# Mutations in an antibody Fv designed against a Rhodococcus DUF3263 protein

The target is a DUF3263 domain-containing protein from Rhodococcus.

Target sequence: MRRPAPARRYTAYSGFAGIRLREERELVTFAARWYPFGGASAEDIMLTFGLQPSLYYTRLGHVLDHHTSNELGVSPEMHSLLRKRCRVHRCR

Starting Fv, numbered sequentially along each chain: VH: EVQLQQSGPELEKPGASVKISCKASGYSFTDQGINWVKQSNGKSLEWIGNIIPIIDKTSYNQKFKGRATLTVDKSSSTAYMQLKSLTSEDSAVYYCARAGGAGKPKFYWGQGTTLTVSS VL: DIQMTQSPASLSASVGETVTITCRASKNIDNAVAWYQQKQGKSPQLLVYNANYLGEGVPSRFSGSGSGTQFSLKINSLQPEDFGSYYCQHVDVFSWTFGGGTKLEIK

The two are predicted to dock like this:
Amino acid sequence: MRRPAPARRYTAYSGFAGIRLREERELVTFAARWYPFGGASAEDIMLTFGLQPSLYYTRLGHVLDHHTSNELGVSPEMHSLLRKRCRVHRCR
Amino acid sequence: EVQLQQSGPELEKPGASVKISCKASGYSFTDQGINWVKQSNGKSLEWIGNIIPIIDKTSYNQKFKGRATLTVDKSSSTAYMQLKSLTSEDSAVYYCARAGGAGKPKFYWGQGTTLTVSS
Amino acid sequence: DIQMTQSPASLSASVGETVTITCRASKNIDNAVAWYQQKQGKSPQLLVYNANYLGEGVPSRFSGSGSGTQFSLKINSLQPEDFGSYYCQHVDVFSWTFGGGTKLEIK
Repeated sequence: MRRPAPARRYTAYSGFAGIRLREERELVTFAARWYPFGGASAEDIMLTFGLQPSLYYTRLGHVLDHHTSNELGVSPEMHSLLRKRCRVHRCR
Repeated sequence: EVQLQQSGPELEKPGASVKISCKASGYSFTDQGINWVKQSNGKSLEWIGNIIPIIDKTSYNQKFKGRATLTVDKSSSTAYMQLKSLTSEDSAVYYCARAGGAGKPKFYWGQGTTLTVSS
Repeated sequence: DIQMTQSPASLSASVGETVTITCRASKNIDNAVAWYQQKQGKSPQLLVYNANYLGEGVPSRFSGSGSGTQFSLKINSLQPEDFGSYYCQHVDVFSWTFGGGTKLEIK
């Protein structure tokens, strides 16, 4: 076959962990900011992230499932509340 | 539309206890807490505490800790605030309130419950 | 604990005037502020949330501003129905703190 040389790779980490975590914290920070007021509207989610609510909550849920409250800069209680909110929106 | 309906006026003696209810109607499911607020002399607003049933957490203003107890009956969508060891300074209007809405944020307030504590 | 210092405690103004009510938080609370109007004998009604967003049905003559520790509610071109009491609030999911209130009176 062919050359066994490693295929040239694009940087598989173009969303490198530091940059990706900052973006992921932004999802969480936005959700935490709006939670005390009943949660962000679909319009505010679209304006901020360019996402429909279902996709926004899917991504937010994934971030919360894979990072601790310390890593995300929120209290453990807020982390738990936001995870439960994501489940409510996914069950719709 | 969400409405919060509170129990009627209470007249009590010093040292007694009172339990005020707050029933939600027209209620859509939500993960929001129920907050309780005291208003004295038609002016100052003081937060008493809240209860967030979905995480089983109750938080209290230090001023009321030990005297106020917040509970919820999820099956009847009713929140309760019990206040014990009453004094005349507890004479006030008490509100329940919560955030809500899937659209623009709203705060829903009950109509208020007047408590009079007198000898 | 967060303290909210609201000023002035009372304010007299005429219909058509523009007034500003302020709140200072004892530490940085970003934009976690709400403003309420309360008419005598009624429960508080939300005017502003997250410092500068108008509540549903609130007239555009109301506006909120500020972030961090300094916040303001502005009422342009006062109408007769705007007289009453106003409160700022720090809103957190685990606690609320109200300012001392401002009574807005005609004249």

Every structure and binding outcome here is a computational prediction, and none comes from measurement.

## 1. VH I55M

Benchmarked against the running best, here the starting design, the VH I55M variant ranks about equally for predicted binding. In CDR-H2, I55 rests against L81 and K84 on a target helix. Methionine keeps these contacts and also reaches target E77, with no evident benefit. Either hydrophobic side chain appears acceptable, and I55 stays.

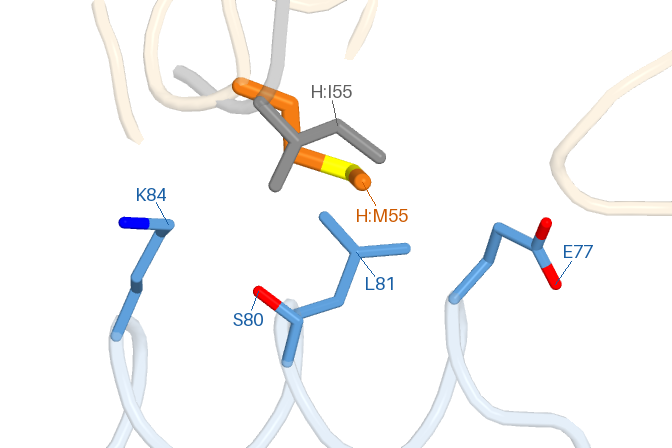
VH I55M beside target E77, S80, L81 and K84, with the old side chain in gray, the new in orange and target residues in blue. Here and below, any dashes link polar atoms that lie close in one sampled model; the discussion ignores those that don't recur across predictions.

## 2. VL V91Q

Predicted affinity following VL V91Q turns out lower. This CDR-L3 position meets target loop residues P36 and F37 with either side chain, but its surroundings shift. VH F107 loses target F37 and VL N50 loses target W34, while new contacts form at VH I54, VL A34 and VL V93. A longer, polar amide probably suits this nonpolar patch less well than compact valine, which is retained.

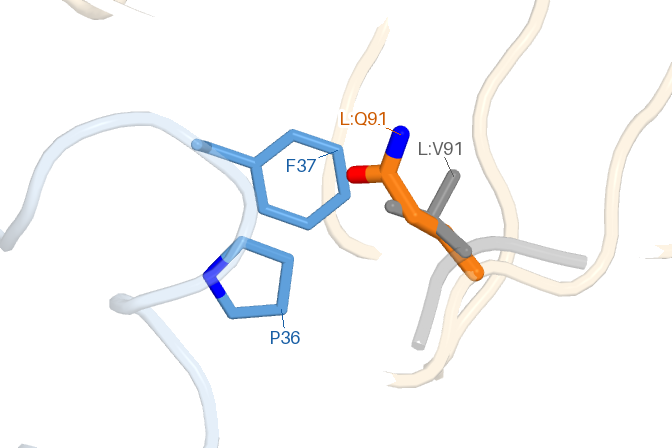
VL V91Q with target P36 and F37.

## 3. VH Q32W

Carrying VH Q32W, the modelled complex appears far less stable than the running best. In CDR-H1, Q32 lies against target Y35 and G38. The mutant cannot be placed reliably on the target, so its contacts are unknown. The bulky indole may simply not fit so close to the target backbone, and Q32 stays.

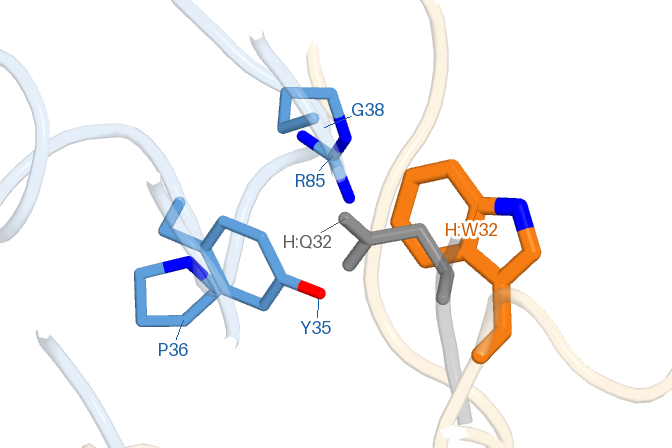
VH Q32W with target Y35, P36, G38 and R85.

## 4. VH I54W and VL V93T

For VH I54W with VL V93T, the predicted outcome is a gain of affinity. In CDR-H2, I54 touches only target K84, whereas tryptophan spreads across L81, K84, R85 and V88 and adds a backbone hydrogen bond to K84. A broad ring is well suited to covering nonpolar residues and the aliphatic stems of lysine and arginine. In CDR-L3, T93 keeps valine's contacts with target Y35 and M78 but gives up L81.

Wider coverage of the helix is a plausible source of the gain, although neither mutation is tested alone. The double mutant becomes the running best.

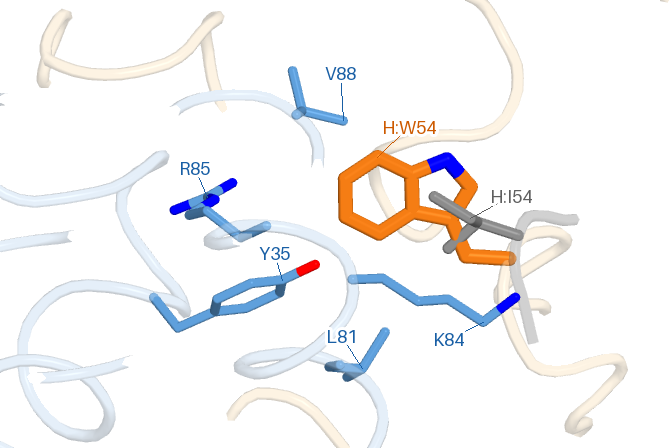
VH I54W with target Y35, L81, K84, R85 and V88.

## 5. VL F94V

For the VL F94V variant, the predicted affinity declines sharply. In the running best, this CDR-L3 phenylalanine spans E77, M78 and L81 on the target helix. With valine, the model finds no dependable binding arrangement. A short side chain probably cannot fill the space the ring occupies, and the mutation is dropped.

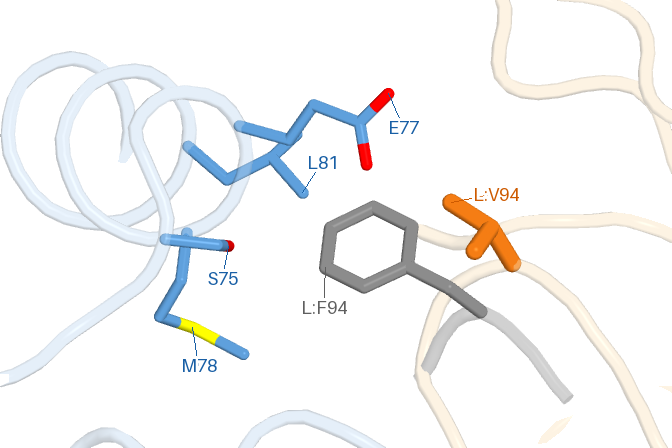
VL F94V with target S75, E77, M78 and L81.

## 6. VL F94T

With VL F94T in place, predicted binding is weaker than for the running best. Threonine makes no lasting contact where phenylalanine meets target E77, M78 and L81, and the hydrogen bond between VH W54 and target K84 also disappears. Like valine, threonine seems too short for this site, so F94 stays.

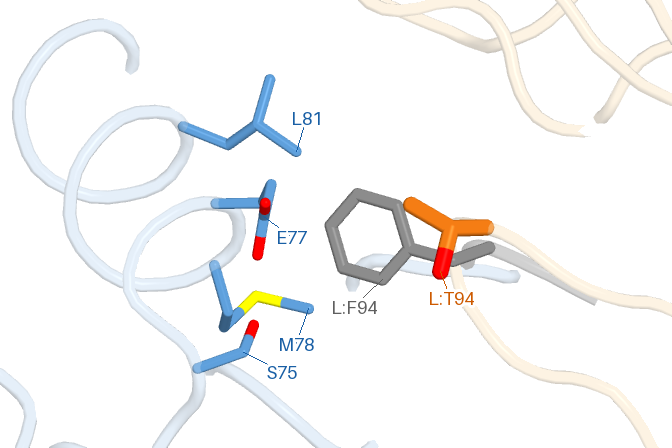
VL F94T with target S75, E77, M78 and L81.

## 7. VL D30E

Compared with the running best, the VL D30E variant ranks about equally for predicted binding. In CDR-L1, D30 only grazes target R33, and glutamate has no persistent partner. The mutation preserves the negative charge at a marginal contact, which may explain why it matters little. D30 is kept.

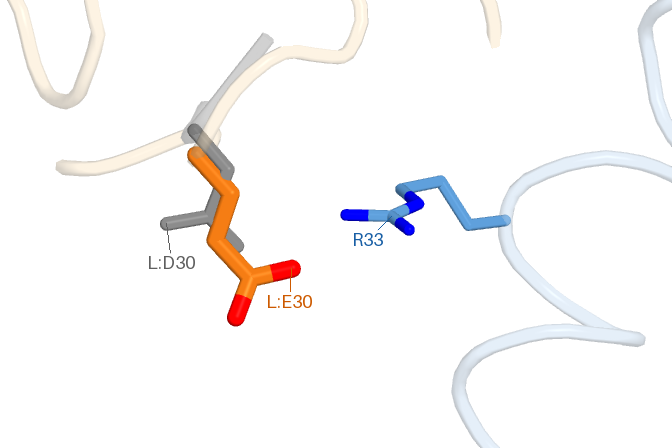
VL D30E with target R33.

## 8. VL F94L

Computed affinity following VL F94L turns out lower. Leucine still reaches target E77 but loses M78 and L81, the nonpolar partners of phenylalanine. Hydrophobic character alone therefore seems insufficient, and the length and flat face of the ring probably matter. The running best is unchanged.

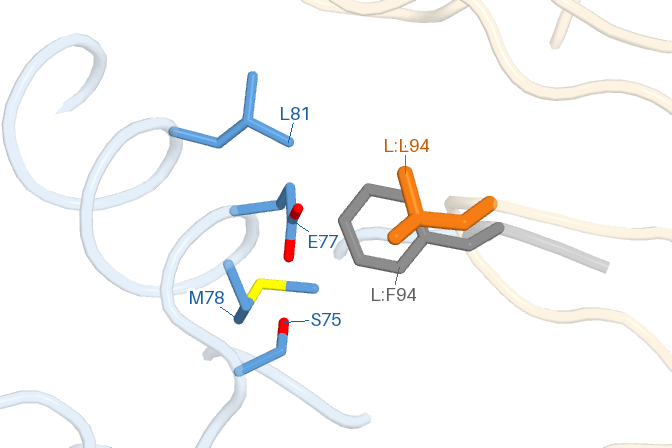
VL F94L with target S75, E77, M78 and L81.

## 9. VL N50L and VL F94H

Carrying VL N50L and VL F94H, the modelled complex appears less stable than the running best. In CDR-L2, leucine adds target W34 to the F37 contact that N50 makes. At VL 94, histidine merely brushes target E77 and leaves M78 and L81. VL T93 also loses target M78, and VH W54 loses its hydrogen bond to target K84.

A smaller, more polar ring at VL 94 would fit the trend of the other substitutions there, but the effect of N50L cannot be separated. Neither mutation is kept.

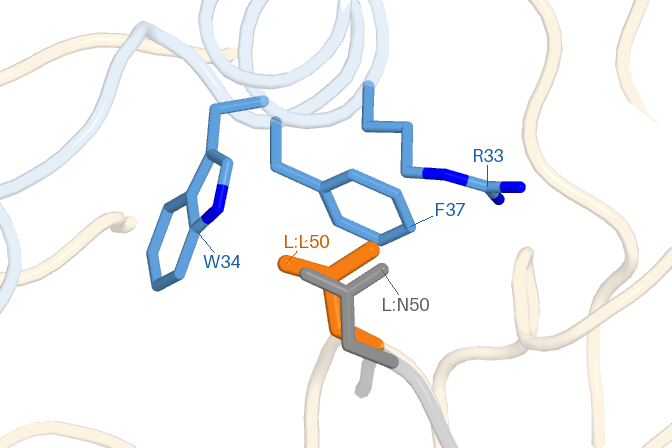
VL N50L with target R33, W34 and F37.

## 10. VH A102N

For VH A102N, the prediction is essentially no change in affinity. Neither alanine nor asparagine holds a consistent target contact at this CDR-H3 position. The hydrogen bond between VH W54 and target K84 is lost without an evident penalty, suggesting that this bond is not decisive by itself. A102 stays.

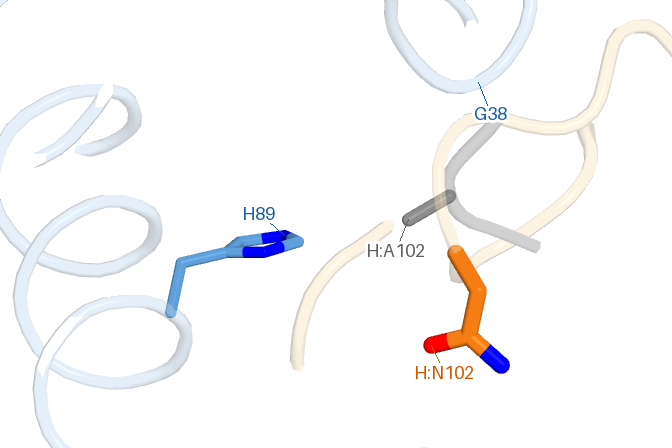
VH A102N with target G38 and H89.

## 11. VH G103V and VL Y53I

For the variant with VH G103V and VL Y53I, the predicted affinity declines. In CDR-H3, glycine and valine alike only skim target S41. In CDR-L2, Y53 lies against target W34, which isoleucine scarcely reaches. The hydrogen bond between VH W54 and target K84 is again absent.

Lost aromatic packing could be responsible, as could a branched residue restricting a loop where glycine allows freedom. The pair does not distinguish these explanations, and both mutations are dropped.

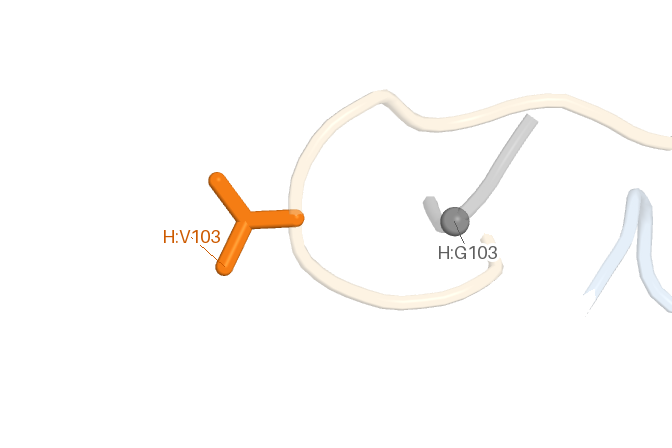
VH G103V, with the earlier binder superimposed on the new pose and no target residue near enough to be drawn.

## 12. VH G101Q

With VH G101Q in place, predicted binding is stronger than for the running best. In CDR-H3, glycine makes only glancing contact with target G38, and glutamine touches F37 and G38 just as lightly. These contacts do not explain the gain, although an effect on loop conformation is possible. The mutant becomes the running best.

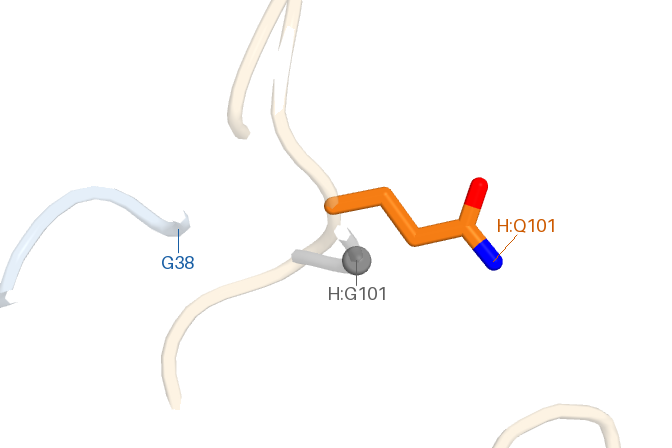
VH G101Q with target G38.

## 13. VH P105G

Benchmarked against the running best, the VH P105G variant ranks far higher for predicted binding. In CDR-H3, proline sits against target F37, while glycine has no stable target contact, so the gain is unlikely to come from direct packing.

Replacing a rigid ring with the most flexible residue may let the loop settle more favorably. Consistent with this, nearby VH A102 in the resulting model forms a backbone-to-backbone hydrogen bond with target G38 and touches G39. P105G is carried forward into the running best.

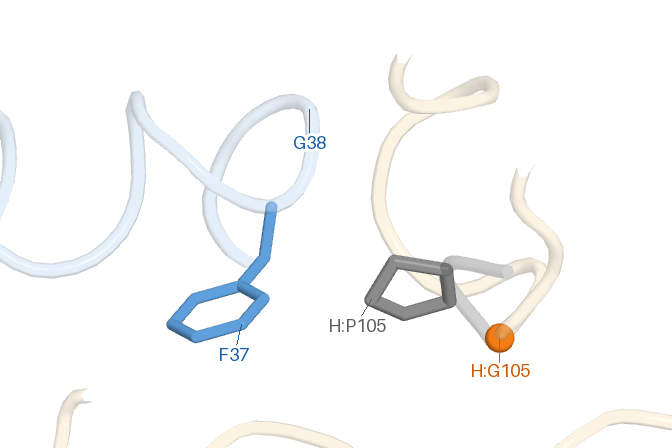
VH P105G with target F37 and G38.

## 14. VH W54M and VL T93Y

Predicted affinity following VH W54M and VL T93Y turns out much lower. Methionine keeps the contact and backbone hydrogen bond with target K84 but gives up L81, R85 and V88. Tyrosine meets the same target residues as threonine, Y35 and M78. Elsewhere, VH Q32 gains contact with target Y35, and VL Y53 loses a hydrogen bond to target D44.

Reduced coverage of the helix is a likely contributor, but crowding by the larger residue at VL 93 cannot be excluded. Neither mutation is kept.

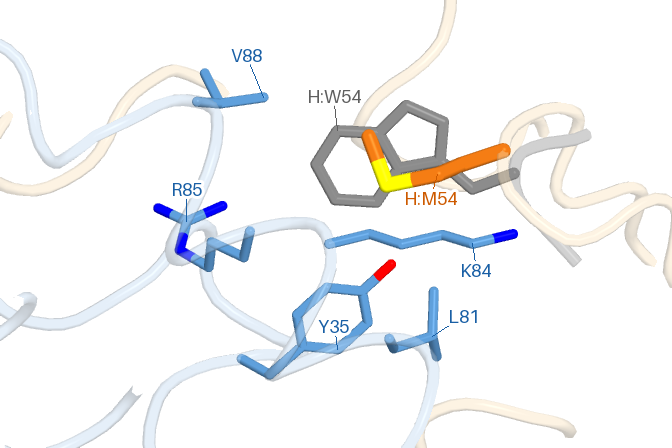
VH W54M with target Y35, L81, K84, R85 and V88.

## 15. VH F107N and VL T93W

Carrying VH F107N and VL T93W, the modelled complex appears far less stable than the running best. Before mutation, F107 in CDR-H3 rests against target F37, and T93 touches target Y35 and M78. The mutant has no trustworthy pose from which to read contacts. Asparagine removes an aromatic partner of F37, while tryptophan may overfill a site that accommodates threonine. Either could account for the result, and both are dropped.

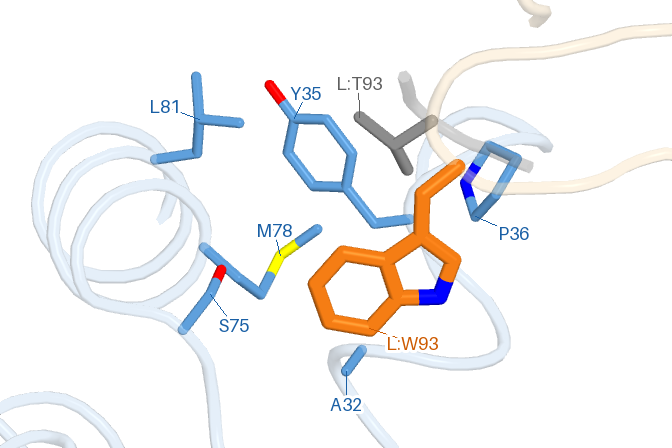
VL T93W with target A32, Y35, P36, S75, M78 and L81.

## 16. VL F94L

For VL F94L, now on the background containing VH G101Q and P105G, the predicted affinity declines sharply. As in mutant 8, leucine keeps target E77 and loses M78 and L81. The altered CDR-H3 does not appear to compensate for the missing ring, and F94 stays.

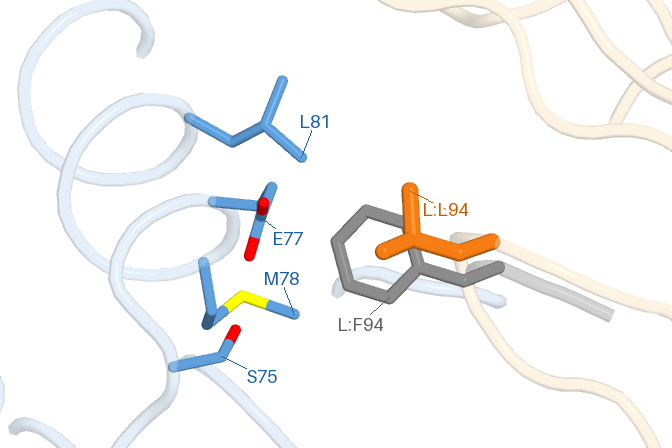
VL F94L with target S75, E77, M78 and L81.

## Final design and target preferences

The best design overall is mutant 13, which carries VH I54W, G101Q and P105G together with VL V93T. Its predicted binding is far stronger than that of the starting Fv, and its interface is modelled with confidence.

Final sequence: VH: EVQLQQSGPELEKPGASVKISCKASGYSFTDQGINWVKQSNGKSLEWIGNIIPWIDKTSYNQKFKGRATLTVDKSSSTAYMQLKSLTSEDSAVYYCARAGQAGKGKFYWGQGTTLTVSS VL: DIQMTQSPASLSASVGETVTITCRASKNIDNAVAWYQQKQGKSPQLLVYNANYLGEGVPSRFSGSGSGTQFSLKINSLQPEDFGSYYCQHVDTFSWTFGGGTKLEIK

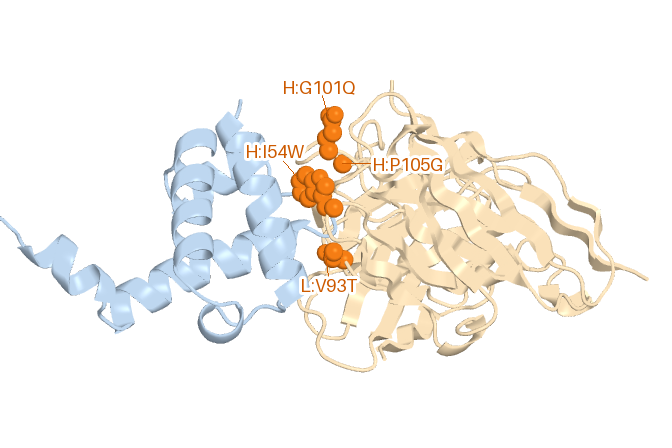
The whole final complex, with the target in pale blue, the binder in pale orange and side chains that differ from the start as orange spheres.

Along the target helix from E77 to V88, the predictions favor broad, largely nonpolar coverage. The clearest preference is for phenylalanine at VL 94, against target E77, M78 and L81, where valine, threonine and leucine each lower predicted affinity. Tryptophan at VH 54 also appears favored, as does a small residue at VL 93, although these are only tested alongside other mutations. VH I52 and I55 add contact with target L81, and VH 55 tolerates methionine.

Around target W34 to G39, the favored design surrounds F37 with VH A99 and F107 and with VL Y49, N50 and V91, while VL Y53 meets target W34 and hydrogen bonds to D44. The predictions prefer valine to glutamine at VL 91. In CDR-H3 they favor glutamine at VH 101 and especially glycine at VH 105, possibly through loop shape. Salt bridges from VH D31, VH K57 and VL D30 to target R85, E77 and R33, respectively, complete the modelled interface, though their importance is not established.

The predictions argue against shrinking VL F94, placing tryptophan at VH 32 or keeping proline at VH 105. Less certainly, they disfavor bulky aromatics at VL 93 and the loss of the rings at VH 54, VH 107 and VL 53.